Q: A helix glutamate juts out beside a patch of alanines, leucine and isoleucine on our target, the UspA-like universal stress protein from Halovivax. What suits a nanobody to this site?

Target: MYDAILAATDGSDGAAAALEHAIALGETTGATVHVVTVVESTDNPMKFGTAEVDELNRAAEEIVDEIVDAYDGEGVDITGDVRRGRPSEALRAYAEEADVDLIVVGERGAGGVAGALLGSTADRLSRTATVPVTVVPVEAE

Starting nanobody: QVQLVESGGGLVQAGGSLRLSCAASGFTSSAFFYAWYRQAPGKEREWVAAIYGYSGKTKYADSVKGRFTISRDNAKNTVYLQMNSLKPEDTAVYYCYVLGTGRYWGQGTQVTVSA

The two are predicted to dock like this:
């Protein structure tokens, strides 16, 4: 059914659950799983030094590469990418560029907030995405 | 923030068993995966076993399959490595590793297997 599934990762508990859900779907459907991490920045790069942004991007690329390597050989095609910008906007743009059929994100339930509260990325994607969005809950605490 | 503390190392005779523990703090019970690596004197650090943070799937290096078992206790946020049928070649410093918001290493625990 799906050909391309986008799994958004930010390294939280919700990110791991989202990725493994996407992997399970990819194994079943034959879809390629795209692991995408967004390095948050403003639209104004002058707010941060160029070297600091490059280092954050390199760090994110290393983590994404390791995630891809860790799940390689699970019977699913998996690729990784790092984008800059606002998470929901960058993920939606990626989904359009890669013809993604499904977006999978974790519940970004941040510690001091009840697990029923959606993170801003999941909320914005569910309102603006043109493909199905699956929000994977995770037990906090 | 994230801290990994290994324990359970020691001296054991060949053929014996040992259980390593890695207590993790500073994040919730899920990461992408947890792993054990080891490094013998004069050699590069090598991967031993992994357990995936959400699914619980496990993987092992060929050299330890059938002898070692990785497991996790979510309630204690602790990862274990049960090592059976130990050989002198298993002598190394064993390191806990977690891939989550970043890459995190423990300080290591010594395992020595005497002939």

A: That glutamate is target E20, which meets CDR2. CDR1 covers the nonpolar patch, and CDR3 faces target E62 and E66. All structures and binding effects here come from computer modelling, not measurement. Numbering is sequential along each chain, and each candidate mutates the template, the best nanobody so far.

Q: Binder Y97 hydrogen-bonds to target E66 and rests against it. What does Y97→P do?

A: It is predicted to be damaging. No reliable pose emerges, but proline cannot supply that bond and may distort the backbone.

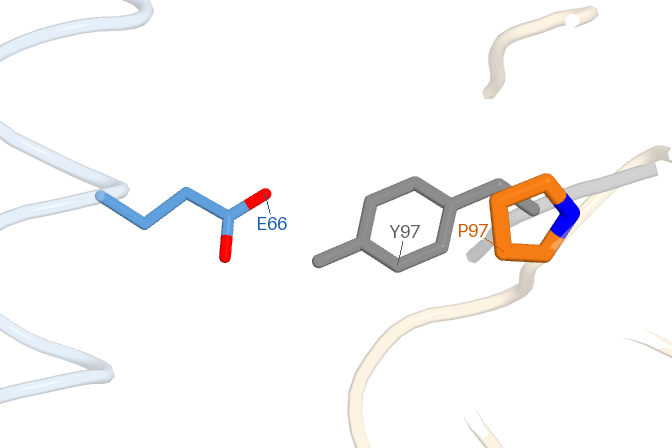
Y97→P overlaid on the template's pose near target E66, with the old side chain gray, the new orange and target residues blue. Each close-up shows one of several predicted models, with close polar atoms joined by dashes; a bond that most other predictions lack is treated as absent in the text.

Q: What about S29→Q, K57→R and R103→K? S29 grazes target D13, K57 pairs with target E74, and R103 with target E62 and E66.

A: The set is predicted to be neutral, so the template stays. R57 switches to target E27 and K103 keeps both salt bridges, so conserved charge may explain the tie.

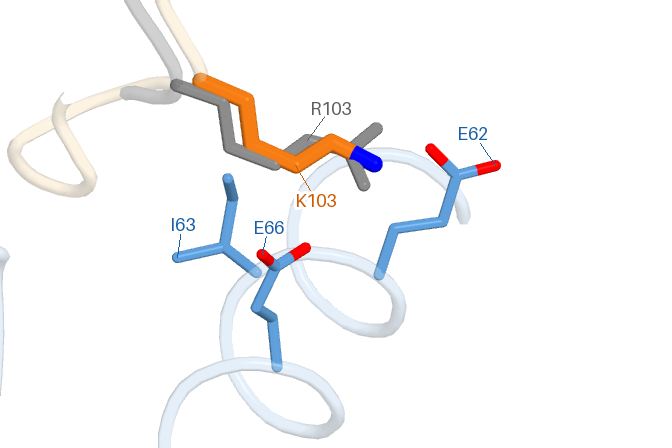
R103→K beside target E62, I63 and E66.

Q: And A31→V, Y52→H, G53→A and S55→Y? A31 and G53 skim target A16 and E20 respectively, Y52 contacts target A70 and Y71, and S55 hydrogen-bonds to E20.

A: Predicted affinity is higher, and this becomes the template. The A53 and Y55 backbones bond to target E20, while Y55 also reaches target H21. That network may help, though no mutation is isolated.

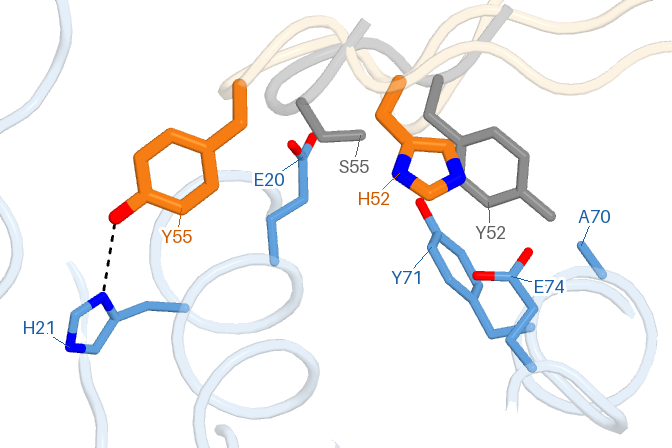
Y52→H and S55→Y near target E20, H21, A70 and Y71.

Q: H52 now lies against target E20 and Y71. How does H52→F fare?

A: It is computed to be favorable and is carried forward. F52 sits against target A70 and Y71, a surface that probably prefers a nonpolar ring.

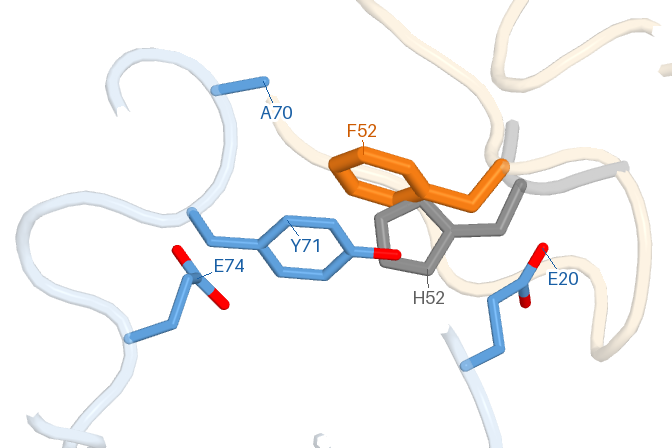
H52→F near target E20, A70 and Y71.

Q: Take F32→S, K59→S, Y97→K and R103→H. F32 nestles among target T9, A15, A16, L19 and I67, K59 pairs with target E74, and the other two engage target E66.

A: This candidate is predicted to bind far worse and cannot be placed reliably. Losing aromatic packing and salt bridges together is a plausible cause.

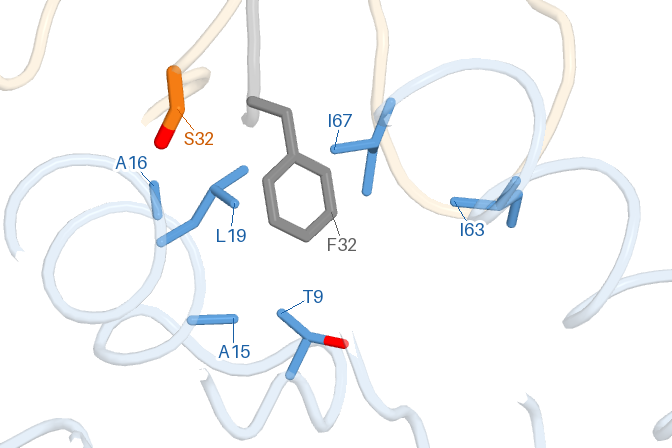
F32→S overlaid on the template's pose near target T9, A15, A16, L19 and I67.

Q: What of Y55→S, T101→I, G102→E and R103→K? On the target, Y55 holds E20 and H21, T101 touches G11, G102 brushes I63, and R103 bridges E62 and E66.

A: Predicted affinity is lower. The H21 bond disappears, as do CDR2's backbone bonds to E20, and the acidic helix nearby may repel binder E102.

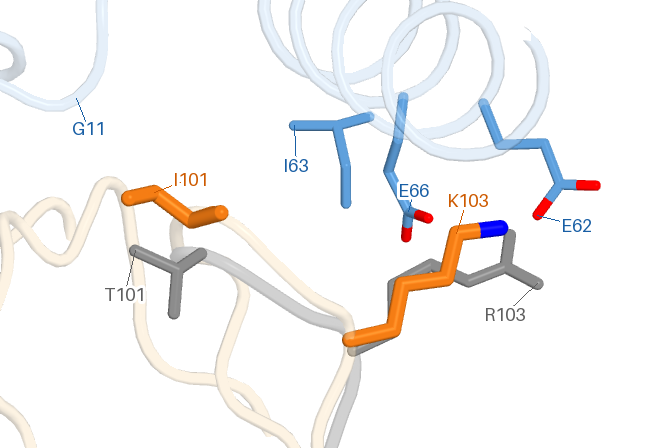
R103→K and T101→I near target G11, E62, I63 and E66.

Q: S30 hydrogen-bonds to the backbone of target S12 and D13. Suppose S30→H joins Y55→K and R103→M, at the H21 bond and the glutamate bridges?

A: Together they are predicted to be strongly deleterious. The pose is uncertain, but histidine may crowd the target loop, and methionine cannot form salt bridges.

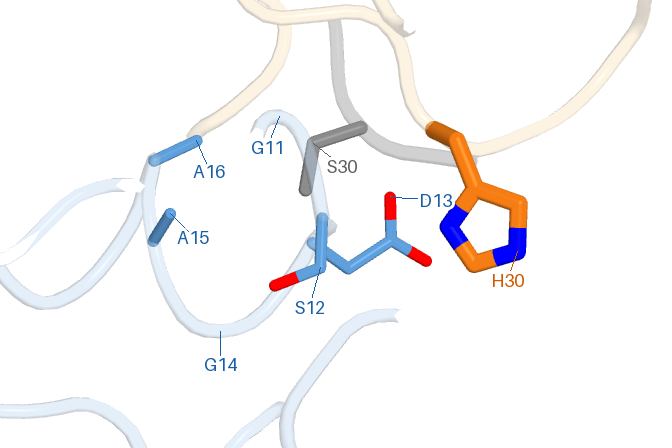
S30→H beside target G11 through A16.

Q: And S30→A, Y55→S and R103→K, at those same contacts?

A: That combination is computed to be unfavorable. K103 keeps its bridges, but A30 bonds to target D13 only through its backbone, and CDR2 again loses bonds to target E20 and H21. Either loss could matter.

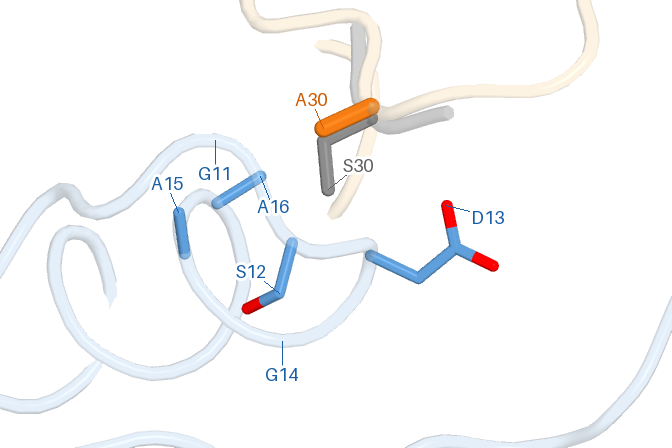
S30→A beside target G11 through A16.

Q: How about K57→R, T101→S and R103→K? On the target, K57 now pairs with E27 and E74, T101 touches G11, and R103 bridges E62 and E66.

A: They are predicted to be beneficial, and all three enter the template. The salt bridges persist, K103 also leans on E62, and S101 leaves G11 to graze target I63. These small shifts do not clearly explain the gain.

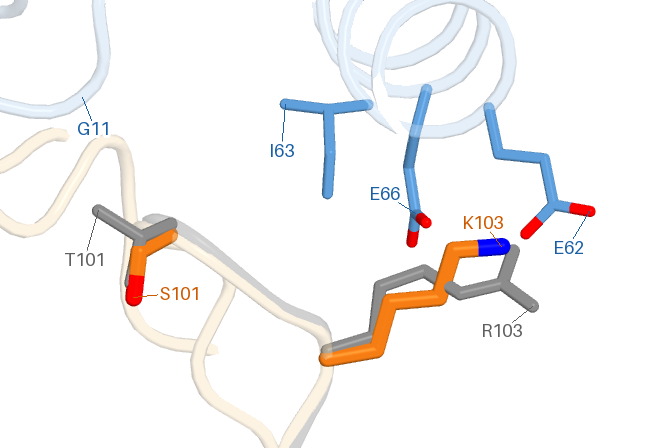
R103→K and T101→S near target G11, E62, I63 and E66.

Q: Consider F52→N, K59→R and G102→N. F52 covers target A70 and Y71, K59 bonds to target A70, D72 and E74, and G102 brushes target I63.

A: The candidate is predicted to bind worse. N52 hydrogen-bonds to Y71 but leaves A70, while R59 loses the D72 bond and E74 salt bridge. The new bond probably cannot repay those losses.

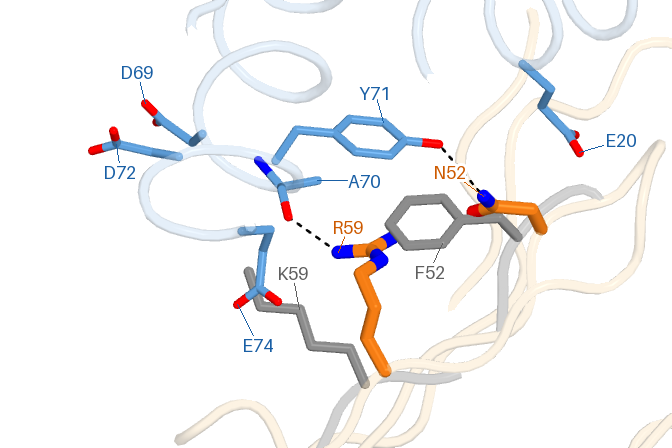
K59→R and F52→N near target A70, Y71, D72 and E74.

Q: What follows from S29→A, V31→G, F32→H and L99→I? S29 bonds to target G11, V31 skims target A16, F32 fills the nonpolar patch, and L99 meets target I63 and E66.

A: Predicted affinity is far lower, with no dependable pose. Histidine may be too polar for the patch, though any of the four could contribute.

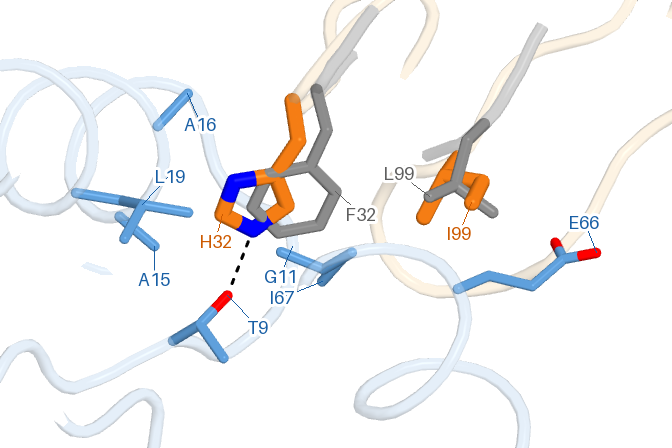
F32→H and L99→I near target A15, A16, L19, E66 and I67.

Q: And S30→G, Y54→F, L99→R and K103→L? Y54 contacts target A17, E20, V136 and P137, S30 holds the target loop, and L99 and K103 both meet target E66.

A: These are computed to be highly unfavorable. R99 gains a salt bridge to E66, but L103 loses steady contact, F54 releases V136 and P137, and G30 drops target S12. The missing hydroxyls and lysine probably outweigh the new bridge.

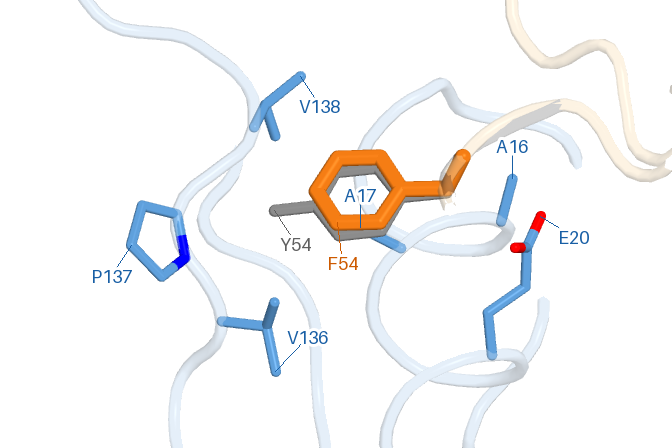
Y54→F near target A17, E20, V136 and P137.

Q: What about S30→A, F32→Y and Y55→S, which contact the target's loop, nonpolar patch and E20–H21 pair respectively?

A: They are predicted to be severely damaging. Y32 keeps the patch and adds a bond to target G11, but A30 makes no loop bonds, and CDR2's backbone bonds to E20 vanish. Those losses may dominate, or burying tyrosine's hydroxyl may add a cost.

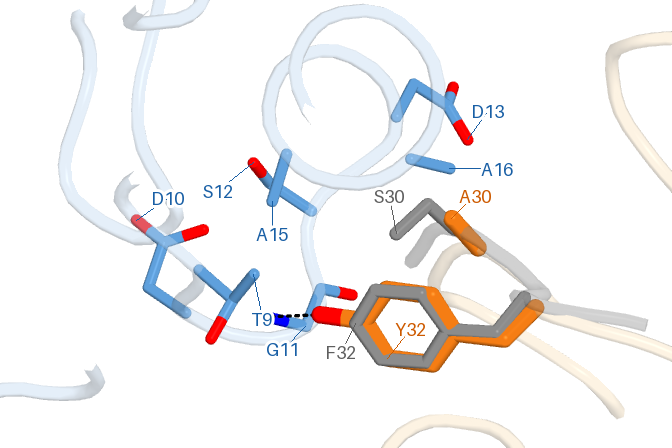
F32→Y and S30→A near target T9, G11, S12 and D13.

Q: Y97 still bonds to target E66. How does Y97→I fare alone?

A: It is predicted to be deleterious. I97 makes no lasting contact, and K103 loses its bridge to target E62. As with proline, tyrosine's reach and hydroxyl seem to be missed.

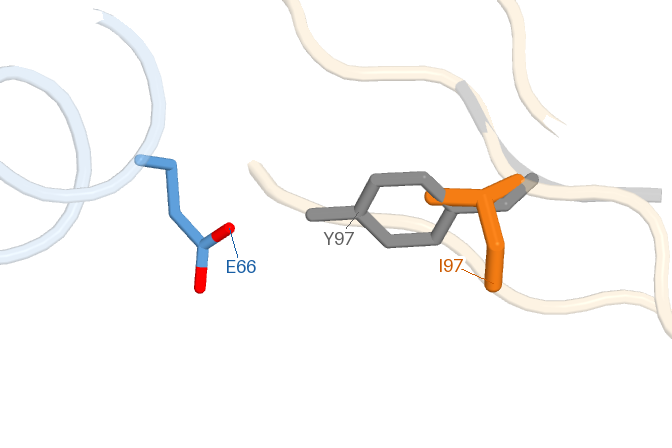
Y97→I beside target E66.

Q: Take Y54→K, K59→R and Y97→W, whose current partners include target P137, E74 and E66 respectively.

A: This candidate is predicted to bind much worse, and its placement is unresolved. Lysine may not replace the packing of Y54, and tryptophan may fit poorly against E66.

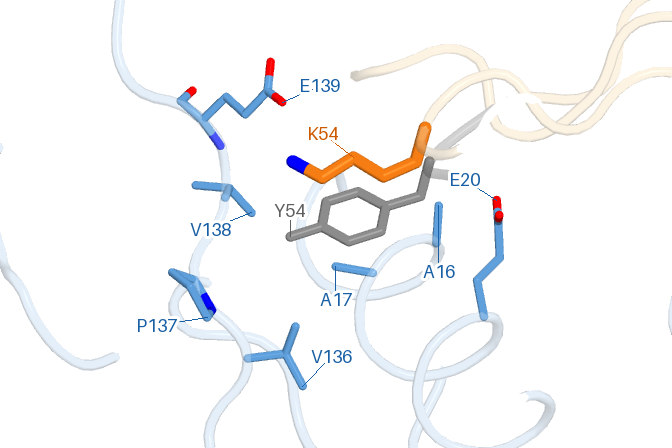
Y54→K overlaid on the template's pose near target A17, E20, V136 and P137.

Q: And F33→M, F52→Y and Y54→Q? On the target, F33 lies against E66 and A70, F52 against A70 and Y71, and Y54 against A17, E20 and V136.

A: Predicted affinity is much lower. No trustworthy pose shows why, though removing two rings could leave the surfaces poorly matched.

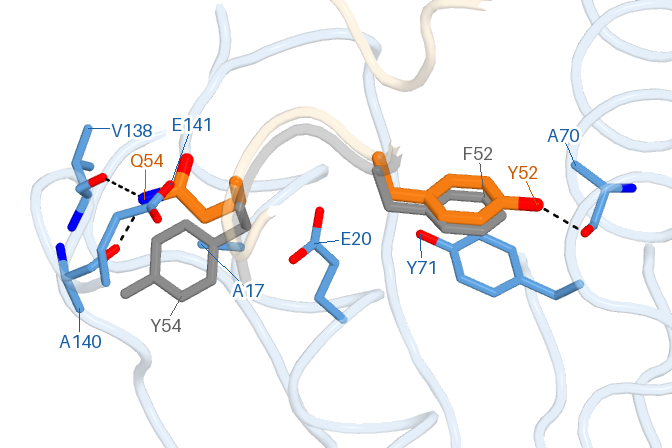
Y54→Q and F52→Y near target A17, E20, A70 and Y71.

Q: What of F32→G, L99→V and G102→L? F32 occupies the patch, L99 meets target I63 and E66, and G102 just reaches I63.

A: The trio is computed to be very unfavorable, leaving no settled pose. Glycine would presumably leave the patch empty, and valine has less reach than leucine.

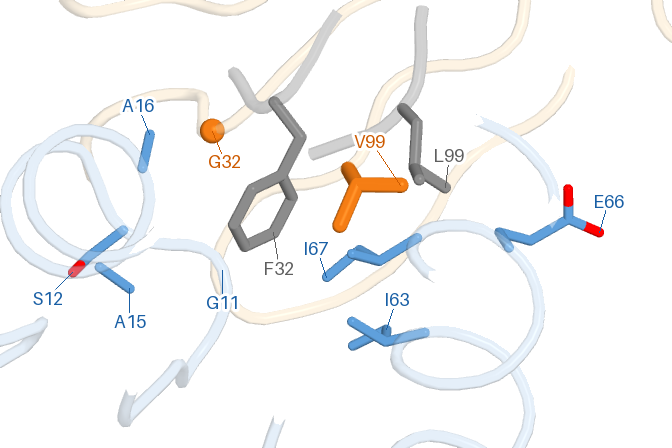
F32→G and L99→V near target A15, A16, I63, E66 and I67.

Q: How about F32→W, Y54→R, Y97→Q and S101→E? In that order, they touch the target's patch, E20, E66 and, faintly, I63.

A: They are predicted to be strongly deleterious, and the pose is unclear. Tryptophan may be too large for the patch, but two tyrosines are lost as well.

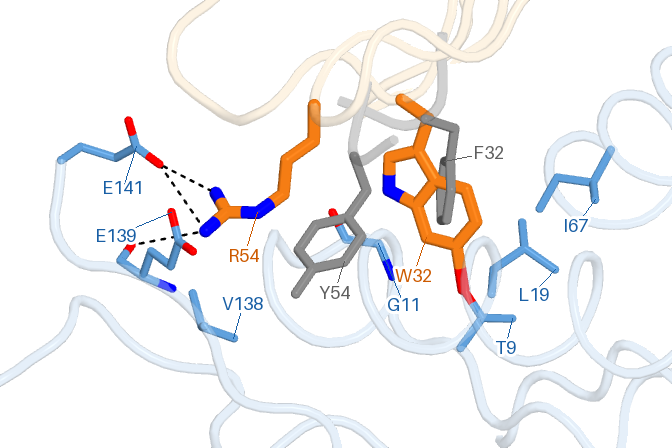
F32→W and Y54→R near target T9, L19, I67, V138 and E139.

Q: Which design comes out best, and what does this target want?

A: The best carries A31→V, Y52→F, G53→A, S55→Y, K57→R, T101→S and R103→K. It is predicted to bind far better than the start, with moderate confidence in the modelled interface.

Its sequence: QVQLVESGGGLVQAGGSLRLSCAASGFTSSVFFYAWYRQAPGKEREWVAAIFAYYGRTKYADSVKGRFTISRDNAKNTVYLQMNSLKPEDTAVYYCYVLGSGKYWGQGTQVTVSA

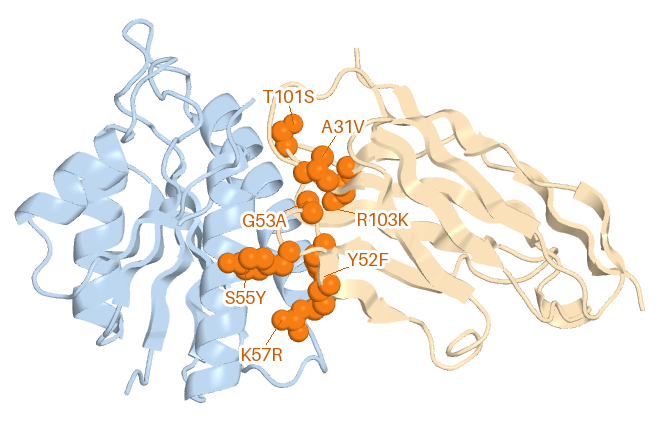
The final complex, with the target pale blue, the binder pale orange and side chains that differ from the start as orange spheres.

The predictions favor an aromatic core edged with positive charge. Binder F32 fills the patch around target L19 and I67, F52 covers target A70 and Y71, and F33 and L99 line the helix bearing target E66. Tyrosines at binder 54 and 55 clasp target E20, Y97 bonds to E66, and a small hydroxyl at binder 30 holds the target loop. Around them, binder R57, K59 and K103 meet target E27, E74, E62 and E66.

Single mutations support phenylalanine over histidine at binder 52, and tyrosine over proline or isoleucine at 97. The remaining evidence comes from combined mutations and is less certain, but it argues against replacing binder F32 or Y54, removing the hydroxyl at 30, shrinking Y55 to serine, or neutralizing 103.